Scientist: The target is an HxlR family transcriptional regulator from the Terrabacteria group: MRKEPLCEEIAGEGCGLKKVLNIIGGKWKIMILCVIDNNEVARYGDLRRSVYGITNTMLAQSLKDLETDGLVCRTQYDEMPVRVEYTLTEKAKSLIPILLQLKKWGEENL

The starting nanobody is: EVQLVESGGGVVQPGRSLRLSCAASGFTFSLNELHWVRQAPGKGLEWIGNIDVISDTYYNPSLKSLVTISRDDSTNTLYLQMNSLRAEDTAIYYCARIDYDDGNYYDYQFTSWGKGTLVTVSS

Predicted structure:
Amino acid sequence: MRKEPLCEEIAGEGCGLKKVLNIIGGKWKIMILCVIDNNEVARYGDLRRSVYGITNTMLAQSLKDLETDGLVCRTQYDEMPVRVEYTLTEKAKSLIPILLQLKKWGEENL
Amino acid sequence: EVQLVESGGGVVQPGRSLRLSCAASGFTFSLNELHWVRQAPGKGLEWIGNIDVISDTYYNPSLKSLVTISRDDSTNTLYLQMNSLRAEDTAIYYCARIDYDDGNYYDYQFTSWGKGTLVTVSS
């Protein structure tokens, strides 16, 4: 066994892995972060077309959640028509190397 | 056929409030982001705000204290509540939509518009 358990309080609120699952868990959020990172700046239509199988409702709610959790920044330019851009926050950028390790693990083991 | 029909315009005194409606048909209303835009006499188009598919609202900063946008997906109706109306709010008010599902590369372009409803603020 490793010296330090991954989650000592599985039912508690203090586990970092549980906290991560609460903010990027589910079917869509990791893919949304990937598309934004790949493009550096993404618009709603870019995300809608790039995240296979996502609906407008699922995309809108996922973007709202990611913004609320401090992973995505929504910037509105009051043009005619209005332009909206999505970028990763510094917090989300720090998560990208970890996601790359998960991607590699998945390619090698699944 | 996509249709957006605005109503509720008319002559109103300064300082009063007015609610505009936009009845929609020919598309899945609940899956579309909807916008209000206005055009004052002799002026260009001015974006008022929008409401997304989960009912979050976004406003032109110059107008946000004066307007409220809402939607009723059960009746396919978009609303614009305007308060404390001034003479400079005299304009034709339009509802408009962007359909992100049609594969259009220009998602900053409105794909359909209503015919507008005239609001005249006059004492």
């Amino acid at each position: 066994m490793r010296k330090e358990p991954l989650c000592e309080e599985i039912a508690g609120e203090g586990c970092g892995l549980k906290k991560v699952l609460n903010i990027i868990g589910g079917k869509w959020k990791i893919m949304i972060l990937c598309v934004i990172d790949n493009n550096e700046v993404a618009r709603y239509g870019d995300l809608r077309r790039s995240v296979y199988g996502i609906t407008n409702t699922m995309l809108a709610q996922s973007l709202k959640d990611l913004e609320t959790d401090g992973l995505v920044c929504r910037t509105q330019y009051d043009e005619m028509p209005v332009r909206v851009e999505y970028t990763l926050t510094e917090k989300a950028k720090s998560l990208i190397p970890i996601l790359l390790q998960l991607k590699k693990w998945g390619e090698e083991n699944l | 056929e996509v249709q957006l029909v605005e109503s509720g315009g008319g002559v109103v005194q300064p300082g009063r409030s007015l609610r505009l409606s936009c009845a929609a048909s020919g598309f899945t209303f609940s899956l579309n982001e909807l916008h209000w835009v206005r055009q004052a006499p002799g002026k260009g188009l001015e974006w008022i705000g929008n409401i997304d598919v989960i009912s979050d609202t976004y406003y032109n900063p110059s107008l946000k204290s004066l307007v409220t946008i809402s939607r009723d997906d059960s009746t396919n109706t978009l609303y614009l509540q305007m308060n404390s109306l001034r003479a400079e709010d005299t304009a034709i008010y339009y509802c408009a939509r962007i359909d992100y599902d049609d594969g259009n590369y220009y998602d900053y372009q409105f794909t359909s518009w209503g015919k507008g409803t005239l609001v005249t603020v006059s004492s």

Colleague: Every structure here is predicted, and every binding outcome is inferred from those structures rather than measured.

Scientist: Numbering straight along each chain, the first variant has N104T and F110W in the binder's CDR3. What do those changes do?

Colleague: The starting design, our template, has no reliable placement on the target, so its contacts are unknown. The variant is predicted to bind more weakly. It has no dependable pose either, leaving the effects of the branched threonine and larger ring unexplained.

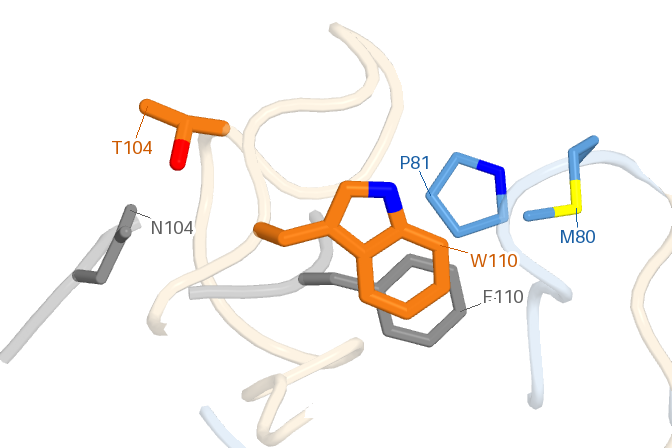
Binder changes N104T and F110W with target M80 and P81, showing old side chains in gray, new ones in orange and target residues in blue. The close-ups each come from a single predicted structure, whose polar contacts are dashed; the discussion ignores those that don't recur across predictions.

Scientist: What about H35F in CDR1 with I54V in CDR2?

Colleague: That replaces a polar ring with a nonpolar one and trims a carbon from isoleucine. The pair comes out behind in the prediction, with no trustworthy contacts to say why.

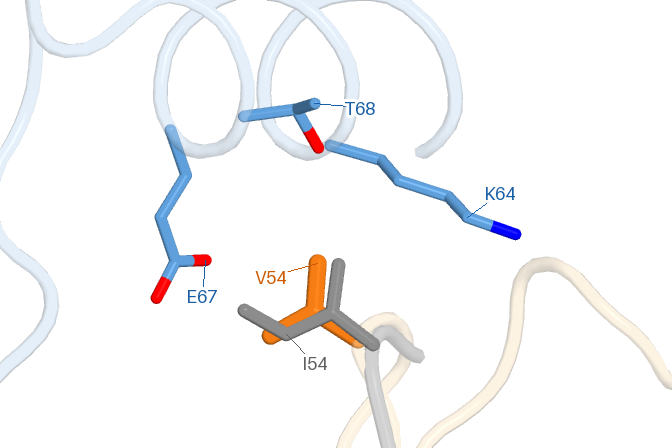
I54V with target K64, E67 and T68, the old binder overlaid on the new pose.

Scientist: Suppose tryptophan goes into both CDR2 and CDR3, as Y58W and D107W.

Colleague: The binder gains aromatic bulk and loses a negative charge. Predicted affinity is lower than the template's, and where either ring would sit is uncertain.

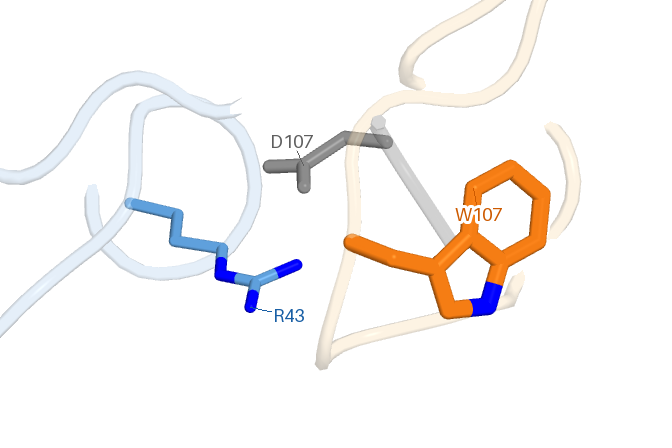
D107W with target R43, the old binder superimposed on the new pose.

Scientist: And Y105L with Y108F, both in CDR3?

Colleague: Both positions lose a hydroxyl, and only 108 stays aromatic. Together the changes are expected to hurt, though the pose is too doubtful to blame a lost hydrogen bond.

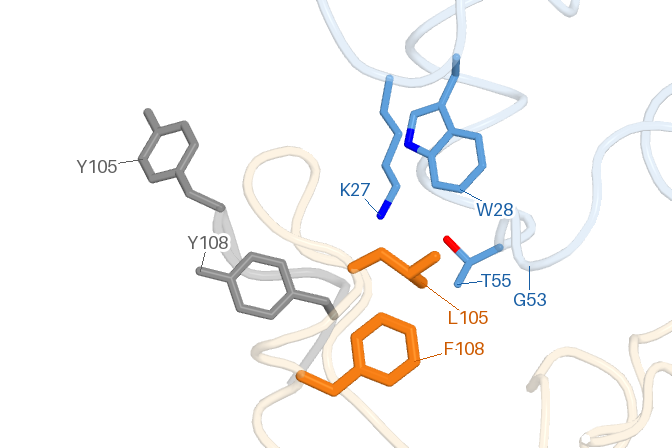
Y105L and Y108F with target K27, W28, G53 and T55, the old binder aligned to the new pose.

Scientist: How does D56Y fare on its own?

Colleague: Trading this small CDR2 acid for a large neutral ring gives a poorer predicted binder. The aspartate's charge or size may be useful, but neither design is placed well enough to tell.

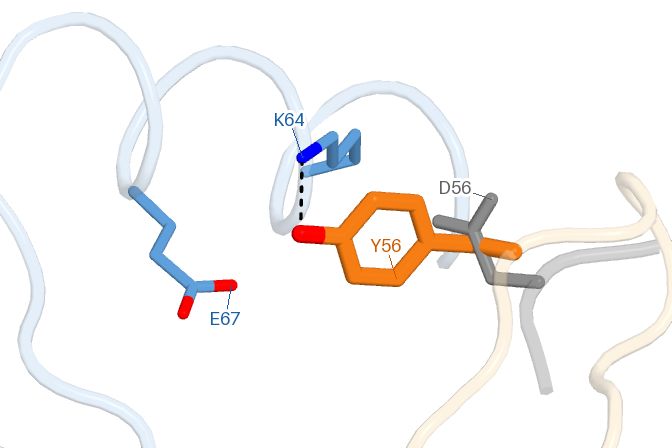
D56Y with target K64 and E67.

Scientist: Back at binder positions 35 and 54, what happens with H35M and I54Q?

Colleague: Histidine becomes a flexible nonpolar chain, and isoleucine a polar amide. This variant falls behind the template in the prediction. Its docking is unsettled, and either change could be responsible.

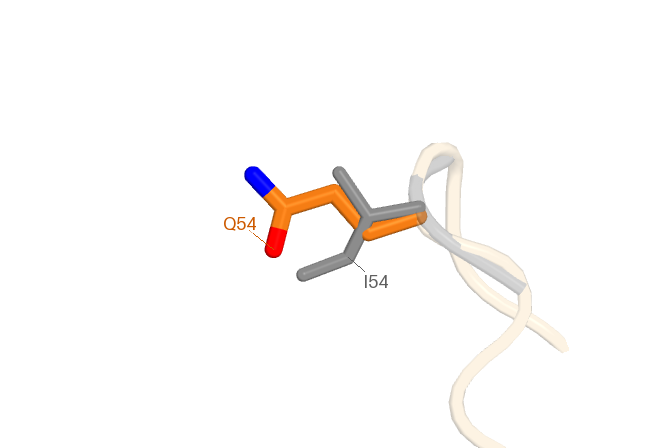
I54Q, with the old binder overlaid on the new pose and no target residue near enough to draw.

Scientist: What of Y58E in CDR2 together with Y100F in CDR3?

Colleague: One tyrosine turns into an acid, while the other just sheds its hydroxyl. Binding is predicted to be weaker, and there is no credible interface from which to read a cause.

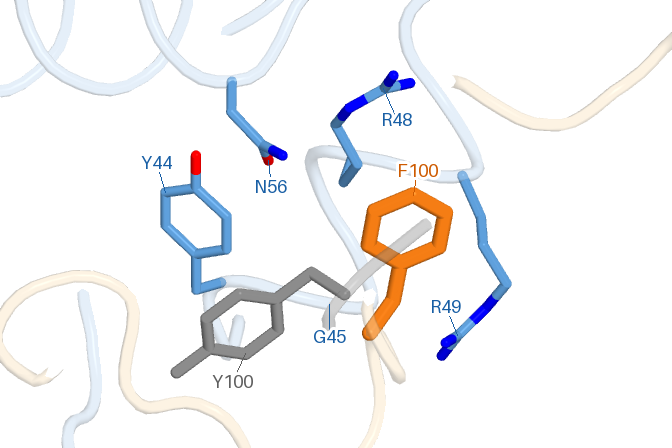
Y100F with target Y44, G45, R48, R49 and N56.

Scientist: What does F110L do by itself?

Colleague: It keeps this CDR3 position hydrophobic but removes the flat ring. That is expected to hurt. Phenylalanine's shape or size may matter, though the uncertain poses cannot confirm it.

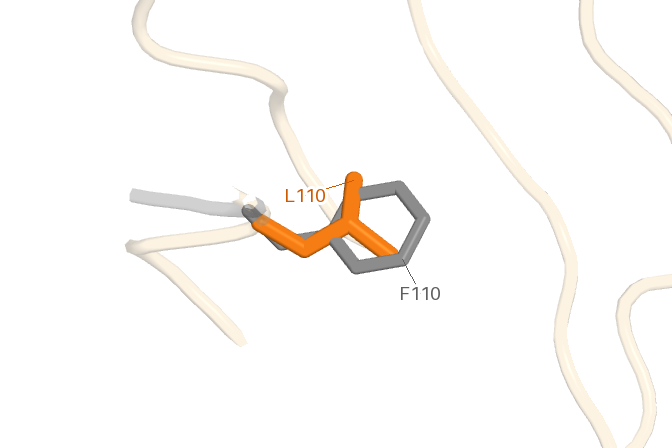
F110L, with the old binder aligned to the new pose and no target residue within drawing range.

Scientist: And D101I, in the same loop?

Colleague: A carboxylate gives way to a branched hydrocarbon, and predicted affinity drops. Isoleucine cannot form aspartate's salt bridges or side-chain hydrogen bonds, which is a possible reason, although no partner can be assigned in either design.

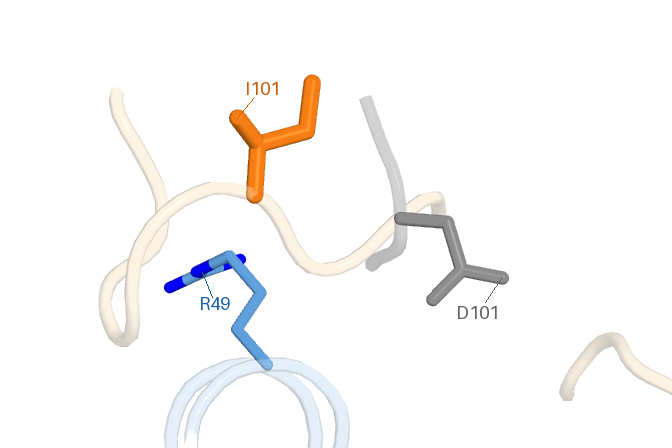
D101I with target R49, the old binder superimposed on the new pose.

Scientist: What if two binder tyrosines become histidines, Y58H and Y108H?

Colleague: Both positions keep a ring, though a smaller and more polar one. The result is a poorer predicted binder, again without a firm placement to interpret.

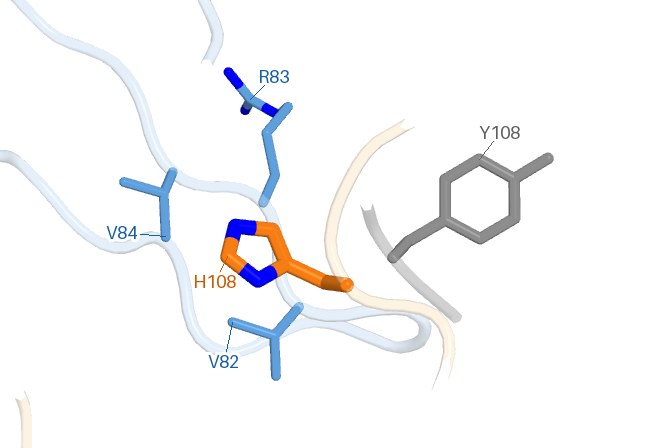
Y108H with target V82, R83 and V84, the old binder overlaid on the new pose.

Scientist: How about I54D in CDR2 and Y105Q in CDR3?

Colleague: Both exchange hydrophobic surface for polar groups. The variant is predicted to bind more weakly, and its contacts are too uncertain to explain the loss.

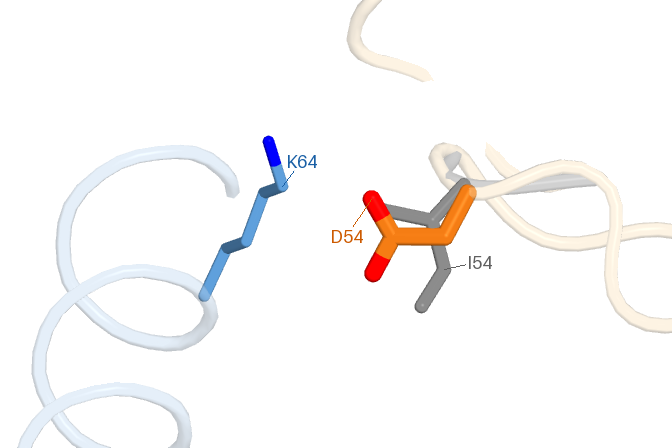
I54D with target K64, the old binder aligned to the new pose.

Scientist: What does Y58L do with nothing else changed?

Colleague: Leucine lacks both the ring and the hydroxyl, and it comes out behind in the prediction. A preference for tyrosine here would also fit the tryptophan, glutamate and histidine variants, though those carry other changes. No reliable pose shows the reason.

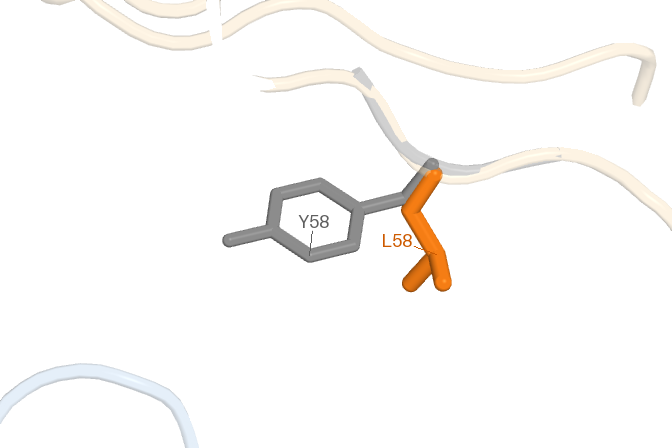
Y58L, with the old binder superimposed on the new pose and no target residue close enough to show.

Scientist: And I54N paired with Y108V?

Colleague: That puts a small amide in CDR2 and a small hydrophobe in CDR3. Predicted affinity is lower, and the placement remains unresolved. The template is still the starting design.

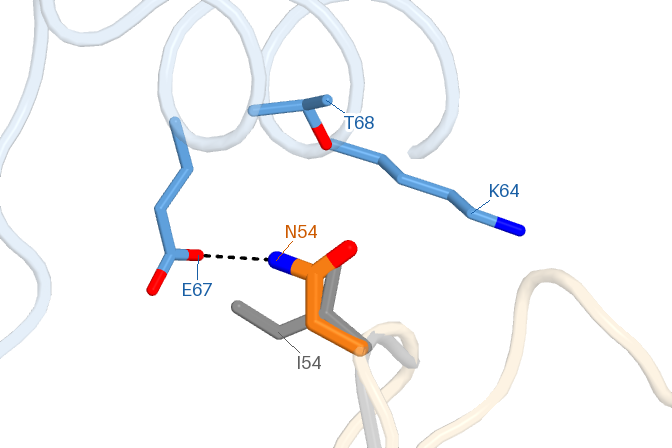
I54N with target K64, E67 and T68, the old binder overlaid on the new pose.

Scientist: What about L34F in CDR1 with Y108D in CDR3?

Colleague: Neither old residue has contacts that can be trusted. This variant is predicted to bind far more tightly and becomes the template. Binder D108 forms a salt bridge with R43, in a target loop, while binder F34 makes no consistent contact with the target.

Scientist: Does the aspartate deserve the credit, then?

Colleague: Pairing an acid with that arginine plausibly helps anchor CDR3, and the phenylalanine, histidine and valine tried at 108 offer no negative charge. But F34 could help indirectly, by altering the packing beneath the binder's loops. No variant separates the two changes, so the gain belongs to the pair.

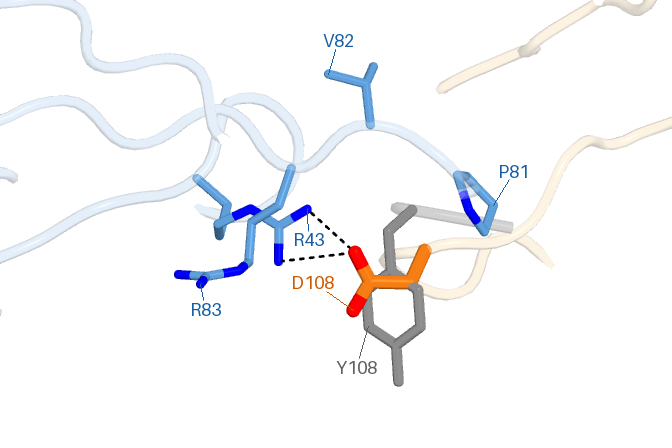
Y108D with target R43, P81, V82 and R83.

Scientist: On that template, what does D52N do?

Colleague: Binder D52, in CDR2, only grazes A60 on a target helix. The variant comes out ahead in the prediction, so N52 joins F34 and D108 in the template. The asparagine has the same marginal contact with A60, so contacts do not explain the gain. One inference is that a neutral amide is easier than a charged group to shield from water beside a nonpolar alanine.

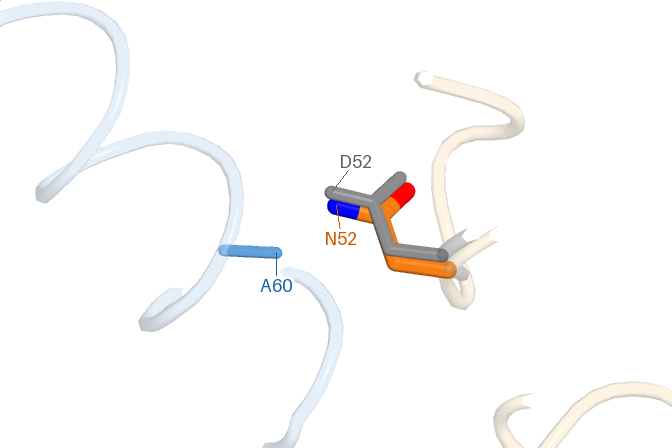
D52N with target A60.

Scientist: And adding L31D in CDR1 with G103P in CDR3?

Colleague: In the template, binder L31 makes a backbone hydrogen bond to target N56, and G103 has no lasting contact with the target. The variant is a better predicted binder, and both changes are kept. D31 merely brushes N56, and P103 still has no steady partner, but binder Y105 now rests against target G45.

Proline restricts the backbone where glycine leaves it flexible, so it may hold CDR3 in a shape that brings Y105 into place. Aspartate may also suit a position at the edge of the interface better than leucine does. Both ideas are inferences, and neither change is tested alone.

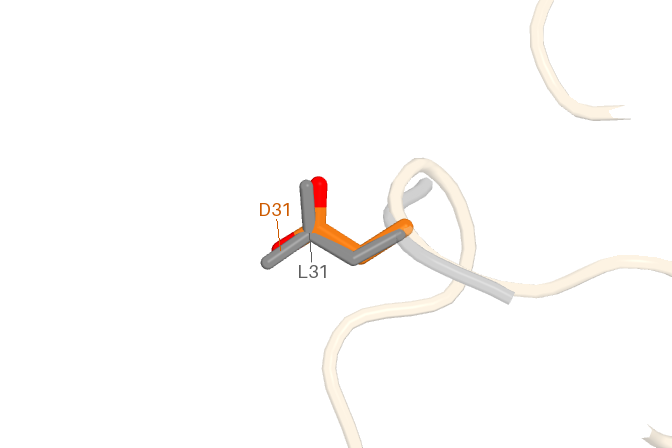
L31D, with no target residue near enough to be drawn.

Scientist: Which design is best overall?

Colleague: The one carrying L31D, L34F, D52N, G103P and Y108D. Its predicted affinity is far higher than the starting design's, and its interface is modelled with confidence. Its sequence is: EVQLVESGGGVVQPGRSLRLSCAASGFTFSDNEFHWVRQAPGKGLEWIGNINVISDTYYNPSLKSLVTISRDDSTNTLYLQMNSLRAEDTAIYYCARIDYDDPNYYDDQFTSWGKGTLVTVSS

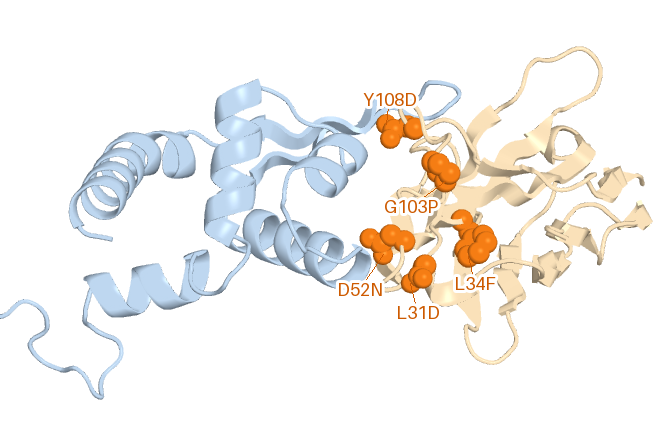
The whole final complex, with the target pale blue, the binder pale orange and side chains that differ from the start as orange spheres.

Scientist: So what does this target want from a binder?

Colleague: The predictions favor acids placed opposite its basic residues. Binder D108 forms a salt bridge with target R43, D101 with target R48, and D56 with target K64. Binder D101 also hydrogen bonds to target N56. In hindsight, losing such pairings may be why D56Y and D101I each lower predicted affinity.

They also favor nonpolar cover for the target loop bearing M80. Binder F110 lies against M80 and P81, while the framework's V37, L45 and W113 gather around that methionine. Nearby, binder W47 meets target Q76 and V82, binder P61 touches target D78, and binder Y59 makes a backbone hydrogen bond to Q76.

Along the target's helices, the modelled interface uses branched hydrophobes and rings. Binder I54 nestles against T57, A60, Q61 and K64, and binder V53 against N56. Binder Y100 covers target Y44 and G45, with Y105 also reaching G45, whose lack of a side chain lets a ring come close. On a target strand, R74 supports binder Y58.

Scientist: And what should a designer avoid?

Colleague: The predictions argue against swapping the acids at binder 56 and 101 for bulky neutral residues, or the rings at 58 and 110 for leucine. Every replacement of I54 also falls behind, but always alongside another change, so that warning is softer. All those comparisons come from designs with uncertain poses. What the predictions favor is keeping those side chains, with a neutral amide at 52, D108 together with F34, and P103 together with D31.